The target is the BAR domain of human Rho guanine nucleotide exchange factor 38.

Target sequence: LKILTRGESQVKDNTFNREEKLFRALEKTVRLCVKNISLCLQHIQDAMPLALQSVMDLQEISYNKDDEMDYSETLSNALNSCHDFASHLQRLILTPLSALLSLFPGPHKLIQKRYDKLLDCNSYLQRSTGEESDLAKKEYEALNAQLVEELQAFNQAARKILLNCLCSFITLLRDLMLVAQQAYSTLVPMPLLVSSISEIQNQVLEEIQN

Starting binder sequence: MTEAERRLKRLIDDSLADLRREIASGASYNPEARANLAEIEELLGELHDRYDRWLDRDDTPEERERPV

Co-folded model of the target and the binder:
């Protein structure tokens, strides 16, 4: 396919190619995030009834021993925190990301229209020059300019939404890990484990950042 | 507008409504999470408005604001 214009049209075609590549990468990334975060949520929800039953079993066994009654509140608070984490993960992260993912078909439709119009324009250029060739060229140039602008706006907003959701996910994870460490510290004093949880949080943040 | 496009629009509208209900509920989110959710709602609304405009312009690419 021959590029129809010189100068400014070539620059806009290069800009379009860059934005389309980013758009497709964003779509793949959002889809992957929805899938993996949904799996994380499913695993937590599957584990909660088993954890609750384990707490109830431990409470029943512990009635015959000193001080084991004191662990009941700590374990219940940890389970409530897991429930809150699962609820917040769905509402703060998955719902917005799924809404974003459902918006990607819009720019796909415009990209296809651009490709179809480019084929039309090249067909007229190969057969003859004239008014229809000039009109097809102008229609392509108008669509391409509009699409570049719309795609840039979409990519900028989608990137911000994705970043905000991932930052919220890390914050929720950190808060859950701190609650878990606090619960474990009530049962067994473990100052060294607090630093380990913080180290894991930092590693996850570094991977998301780069 | 096709039936598939109507289903997609309903899905998008329902997702935005769910998000707005979460914001309005005043759920006990920390302030940073509330601010992030509000920004996300604003951005999704902006993209939804662009999507609706694209559906309305299915026949023609656009009108130019140029002298004829």
């Amino acid at each position: 396919l021959k590029i129809l214009t010189r100068g400014e049209s070539q620059v806009k075609d290069n800009t379009f190619n860059r934005e389309e590549k980013l758009f497709r990468a964003l779509e793949k990334t959002v889809r992957l995030c929805v899938k993996n975060i949904s799996l994380c949520l499913q695993h937590i929800q599957d584990a909660m009834p088993l954890a609750l039953q384990s707490v109830m079993d431990l409470q029943e066994i512990s009635y015959n021993k000193d001080d084991e009654m004191d662990y009941s509140e700590t374990l219940s608070n940890a389970l409530n925190s897991c429930h809150d984490f699962a609820s917040h993960l769905q509402r703060l992260i998955l719902t917005p990301l799924s809404a974003l993912l459902s918006l990607f078909p819009g720019p796909h439709k415009l990209i296809q229209k651009r490709y179809d119009k480019l084929l039309d324009c090249n067909s007229y250029l190969q057969r003859s020059t004239g008014e229809e060739s000039d009109l097809a060229k102008k229609e392509y140039e108008a669509l391409n300019a509009q699409l570049v602008e719309e795609l840039q706006a979409f990519n900028q907003a989608a990137r911000k939404i994705l970043l905000n959701c991932l930052c919220s996910f890390i914050t929720l994870l950190r808060d859950l890990m701190l609650v878990a460490q606090q619960a474990y510290s009530t049962l067994v004093p473990m100052p060294l484990l607090v630093s380990s949880i913080s180290e894991i949080q930092n590693q996850v943040l570094e991977e998301i950042q780069n | 507008m096709t039936e598939a496009e109507r289903r997609l629009k309903r899905l998008i509208d329902d997702s935005l409504a769910d998000l707005r209900r979460e914001i309005a509920s005043g759920a006990s989110y920390n302030p940073e999470a509330r601010a992030n959710l509000a920004e996300i709602e604003e951005l999704l609304g902006e993209l939804h408005d662009r999507y609706d405009r694209w559906l309305d312009r299915d026949d023609t690419p656009e009108e130019r604001e140029r002298p004829v």

All structures and binding outcomes described here are computed predictions, not measurements.

The first variant, N36Y+L43D+R64Y, alters two positions in the binder's second helix and one in its third. The starting binder cannot be placed reliably on the target, so the original contacts are unknown. Predicted binding is essentially unchanged. The variant's placement is also uncertain, and the starting binder remains the parent sequence.

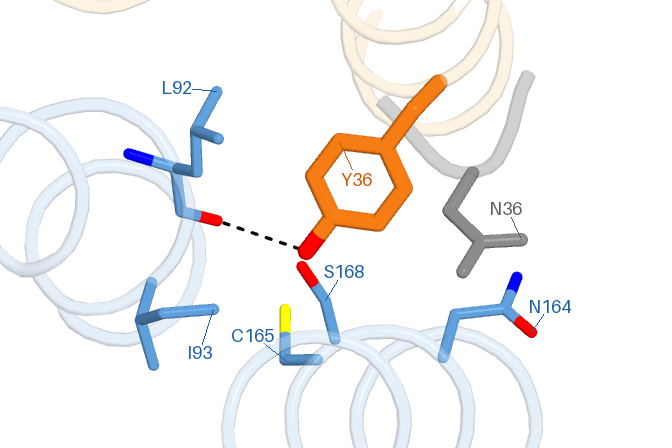
N36Y with target Leu92, Asn164 and Ser168; close-ups show the old side chain in gray, the new in orange and target residues in blue. Dashes in these pictures mark polar contacts in a single prediction; the text follows the consensus of the predictions, so the two can differ.

W54Y substitutes a smaller aromatic residue for Trp54 of the second helix, whose partners are likewise undefined. Predicted affinity holds about level. No dependable binding mode emerges, and the replacement is set aside.

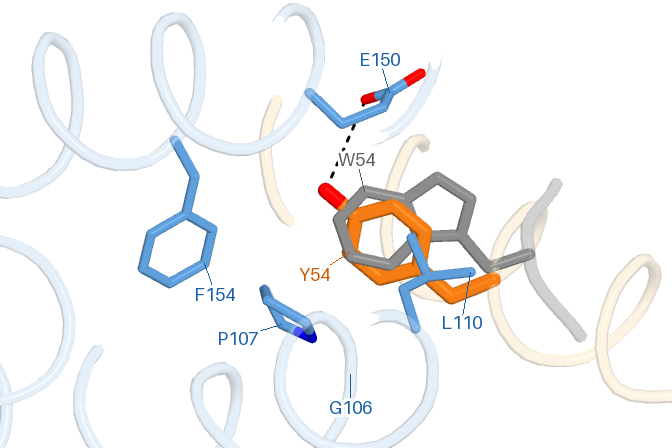
W54Y with target Pro107, Leu110 and Glu150.

E41F exchanges a second-helix glutamate, also without assignable contacts, for phenylalanine. Predicted affinity rises, and this variant becomes the parent sequence. The binder now has a defined position, although Phe41 makes no consistent contact with the target. Direct contacts therefore do not explain the gain; removing a charge or adding a nonpolar ring may stabilize the binder's own helices.

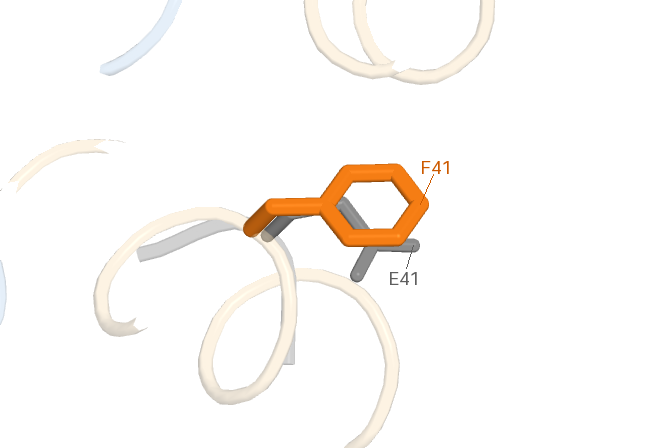
E41F, with no target residue near enough to be drawn.

In I12T+Y29Q+L55E, the outgoing first-helix Ile12 lies against target Ser102 and Leu103, loop residue Tyr29 rests on target His88 and Leu92, and second-helix Leu55 grazes target Lys109. The variant is less likely to bind, by the model, and is dropped. Its placement is uncertain, perhaps because nonpolar surface gives way to polar groups, but no single replacement can be blamed.

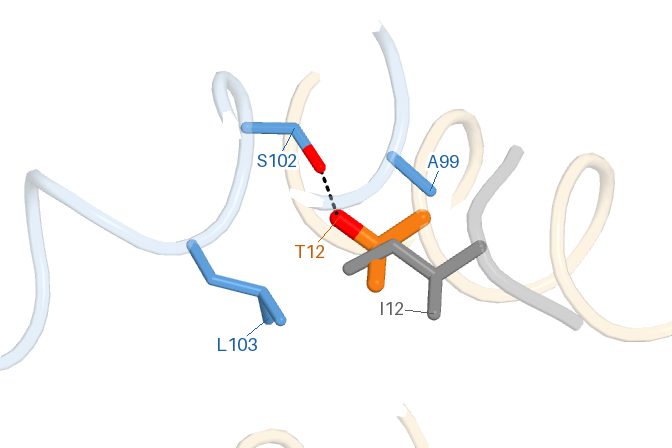
I12T with target Ala99, Ser102 and Leu103.

Y29Q+H48F+Y51F combines the same loop replacement with changes in the second helix, where His48 brushes target Leu103 and Tyr51 covers target Leu103 and Gly106. Predicted binding is reduced, and the parent sequence stands. No reliable contacts can be assigned. Y29Q is common to this variant and the preceding one, but the loss of polar groups at positions 48 and 51 could equally matter.

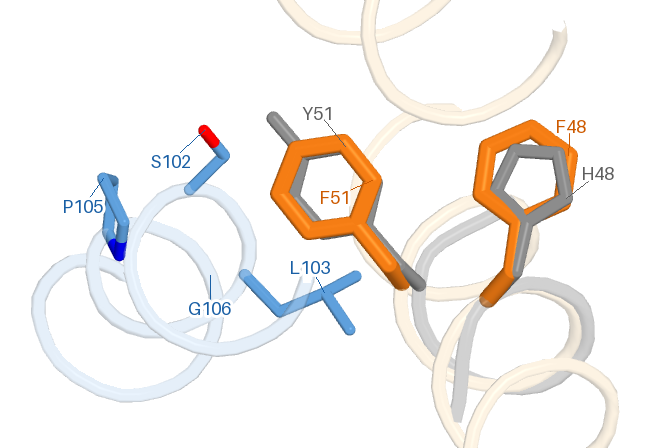
H48F and Y51F with target Ser102, Leu103 and Gly106.

Y29D+L44D+Y51F alters both tyrosines again, along with second-helix Leu44, which nestles among target Pro96, Ala99, Leu100 and Ile161. Predicted affinity falls sharply. The variant lacks a defined binding mode and is discarded. Asp44 is a plausible cause, though not tested alone, because burying a carboxylate among hydrocarbons strips away its water without supplying a polar partner.

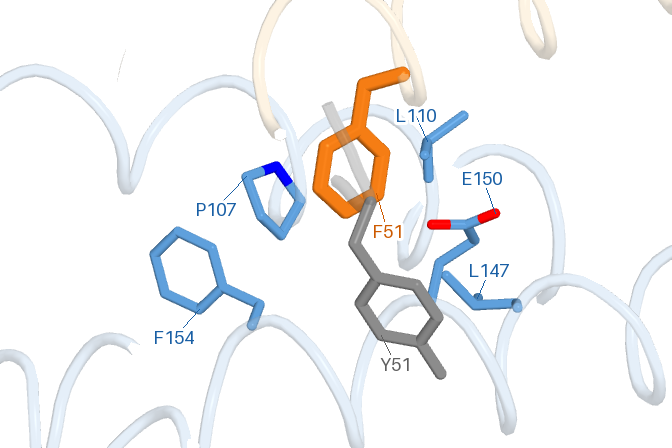
Y51F with target Pro107, Leu110 and Phe154, the old binder superimposed on the new pose.

L43I+L47H+W54F runs along the second helix. Binder Leu43 meets target Ala157, Lys160 and Ile161; Leu47 meets target Leu103, Phe154 and Ala157; and Trp54 spans target Gly106, Pro107, Leu110 and Glu150. By the model, binding becomes less likely, so the parent sequence is retained. The complex is no longer well defined. The polar ring of His47 may suit its hydrophobic surroundings poorly, although the more conservative replacements could contribute.

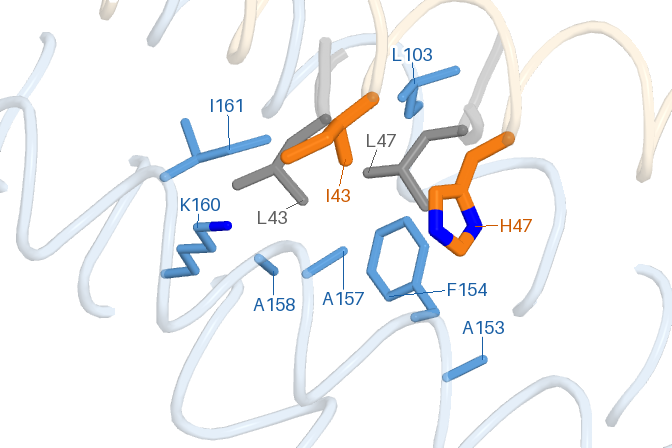
L43I and L47H with target Leu103, Phe154, Ala157 and Ile161.

L19Y+E22D+R57L affects first-helix Leu19, which contacts target Thr95 and Pro96, and nearby Glu22, which forms a salt bridge with target Arg91. Second-helix Arg57 only skims target Gln146. Predicted binding is greatly reduced, and the variant is not kept. With no trustworthy placement, the explanation is tentative: tyrosine may crowd the leucine site, and aspartate may be too short to reach the target arginine.

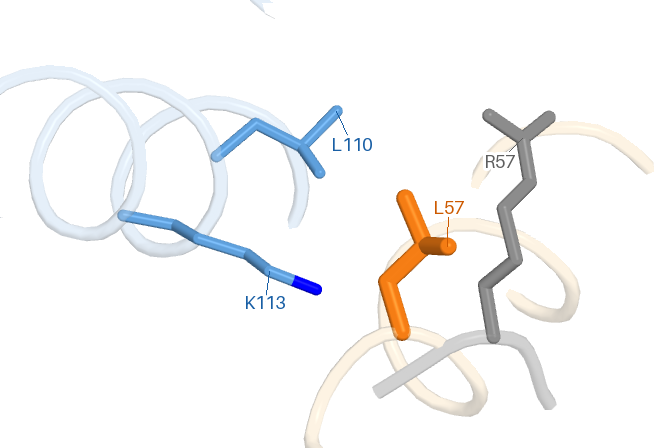
R57L with target Leu110 and Lys113, the old binder superimposed on the new pose.

L37M lengthens a second-helix side chain that leans on target Leu92. Predicted affinity falls, and the parent sequence keeps its leucine. Met37 still touches Leu92, but contacts rearrange elsewhere: binder Glu22 loses its packing against target Arg91, while binder Glu62 gains a salt bridge to target Lys117. The longer, more flexible methionine may disturb how the helix sits.

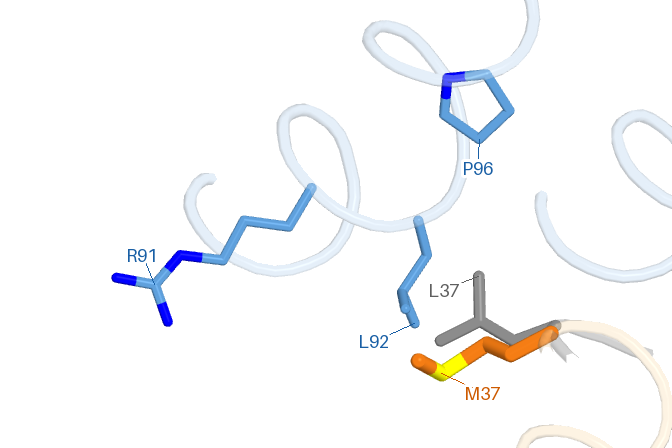
L37M with target Arg91, Leu92 and Pro96.

L19V+Y29K+W54M revisits the binder's Leu19 on target Thr95 and Pro96, Tyr29 on target His88 and Leu92, and Trp54 in the patch around target Pro107. Predicted binding is about the same, and the parent sequence stays. Val19 keeps the leucine's partners, Met54 retains target Gly106 and Leu110, and Lys29 has no stable partner. Neither aromatic ring seems essential, though new contacts may compensate, including a backbone hydrogen bond from binder Ala27 to target His88.

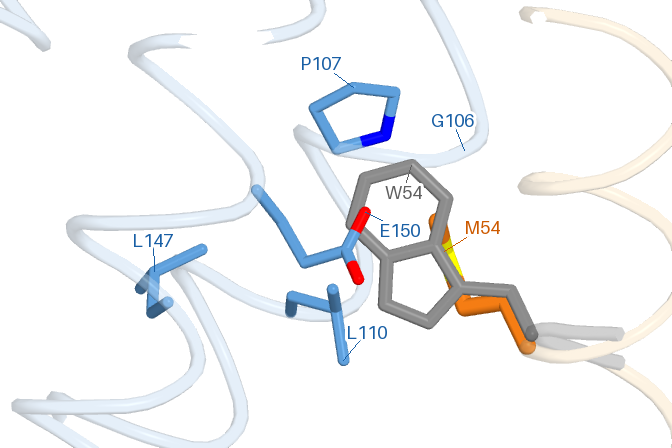
W54M with target Gly106, Pro107, Leu110 and Glu150.

N30H+L37A+I40N replaces loop residue Asn30, in marginal contact with target Thr171 and Asp175, and two second-helix residues: Leu37, on target Leu92, and Ile40, on target Pro96, Asn164 and Cys165. Predicted affinity rises substantially, and all three replacements enter the parent sequence. His30 lies against target His88 and Leu172 and hydrogen-bonds to Asp175. Ala37 retains target Leu92, while Asn40 touches target Ile161 and hydrogen-bonds to Asn164. The whole binder shifts, bringing its Leu8 onto target Ala99 and Leu103. Less bulk and new polar pairings may allow a better fit, but their contributions cannot be separated.

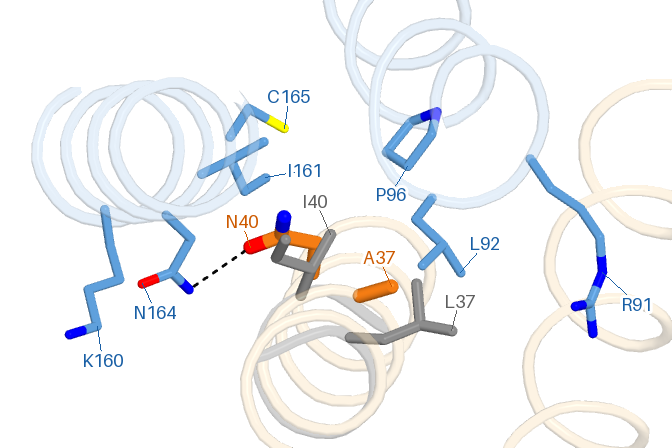
L37A and I40N with target Leu92, Pro96, Ile161 and Asn164.

R34L+E39D+W54P lies within the second helix. Arg34 hydrogen-bonds to target His88 and touches Leu92, close to the like charge of target Arg91. Glu39 hydrogen-bonds to target Asn164, and Trp54 now rests on target Leu110 and Leu147. Predicted affinity scarcely moves, and the variant is not adopted. Leu34 keeps only target Leu92, Asp39 hardly reaches target Asn164, and Pro54 has no persistent contact. Relief of charge repulsion may offset the lost interactions.

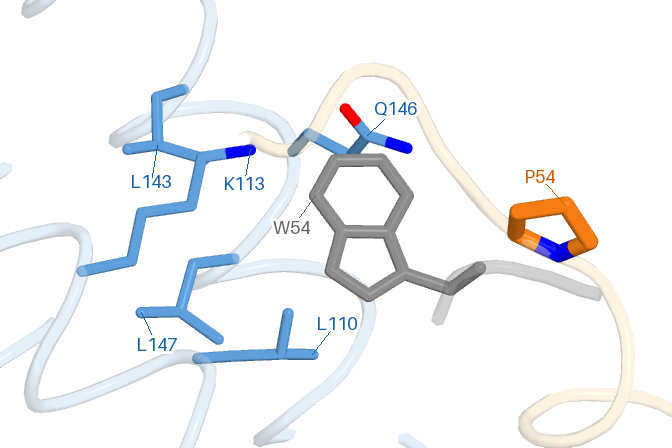
W54P with target Leu110, Leu143 and Leu147.

H30N+Y51I+W54A restores asparagine where His30 engages target His88, Leu172 and Asp175. It also replaces Tyr51, now touching only target Gly106, and Trp54, on target Leu110 and Leu147. Predicted binding is slightly improved, making this the parent sequence. Asn30 keeps only target Leu172, but Ile51 reaches target Leu103, Gly106, Pro107 and Phe154, and Ala54 meets target Leu110 and Glu150. Smaller nonpolar side chains may let the helix settle closer, outweighing the lost hydrogen bond.

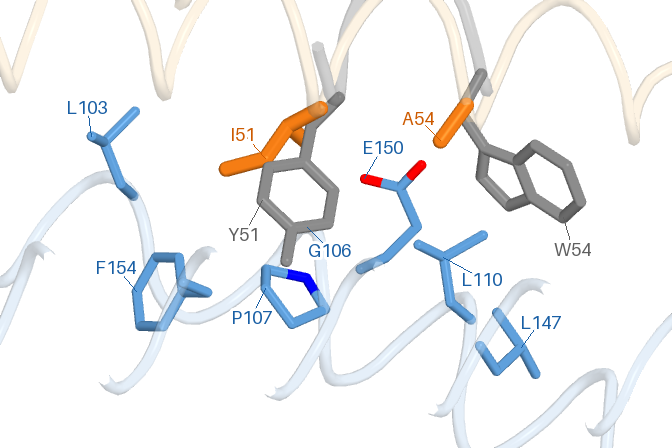
Y51I and W54A with target Leu103, Pro107, Leu110 and Phe154.

D58F puts an aromatic ring in place of a second-helix aspartate that lies against target Lys113. The variant is about as likely to bind, by the model, and Asp58 is retained. Phe58 contacts target Leu110, Ala142, Leu143 and Gln146, while binder Asn40 and Ala54 lose some packing. Gains and losses may simply cancel.

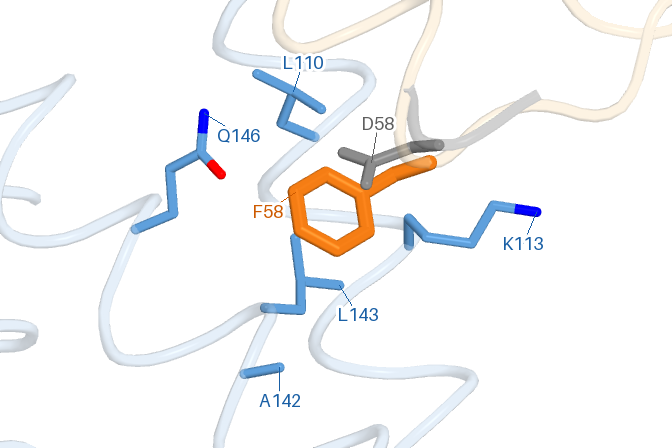
D58F with target Leu110, Lys113, Leu143 and Gln146.

The best design overall carries L37A+N40 in place of the starting Leu37 and Ile40, together with E41F+Y51I+W54A. Its modelled interface is well defined, and its predicted binding is far stronger than that of the starting binder.

Final binder sequence: MTEAERRLKRLIDDSLADLRREIASGASYNPEARANAAENFELLGELHDRIDRALDRDDTPEERERPV

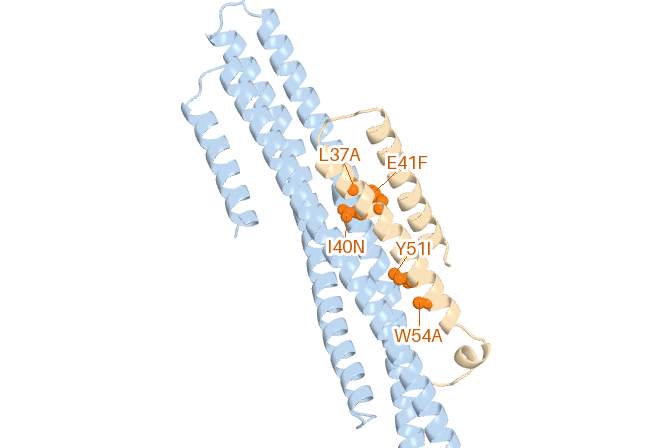
The final complex, with the target in pale blue, the binder in pale orange and side chains that differ from the start as orange spheres.

The predictions favor a binder whose second helix lays a nonpolar face along the target's helices. Binder Leu43, Leu44, Leu47 and Ile51 form its center, covering target Pro96, Leu100, Leu103, Phe154 and Ile161, with first-helix Leu8, Leu11 and Leu19 alongside. Phe41, the only replacement to improve predicted binding alone, ultimately rests on target Thr95 and Pro96. Alanine suits positions 37 and 54 in the combinations tried, although position 54 appears permissive.

Around this center, the favored design pairs polar groups: binder Glu22 with target Arg91, Asn36 with target Ser168, Glu39 and Asn40 with target Asn164, and Arg50 with target Glu150. The predictions argue against methionine at position 37 and, less directly because the replacements came in groups, against charged or polar residues at 44 and 47, a bulky ring at 19 and a shortened acid at 22. Extra aromatic contact at position 58 brings no predicted advantage.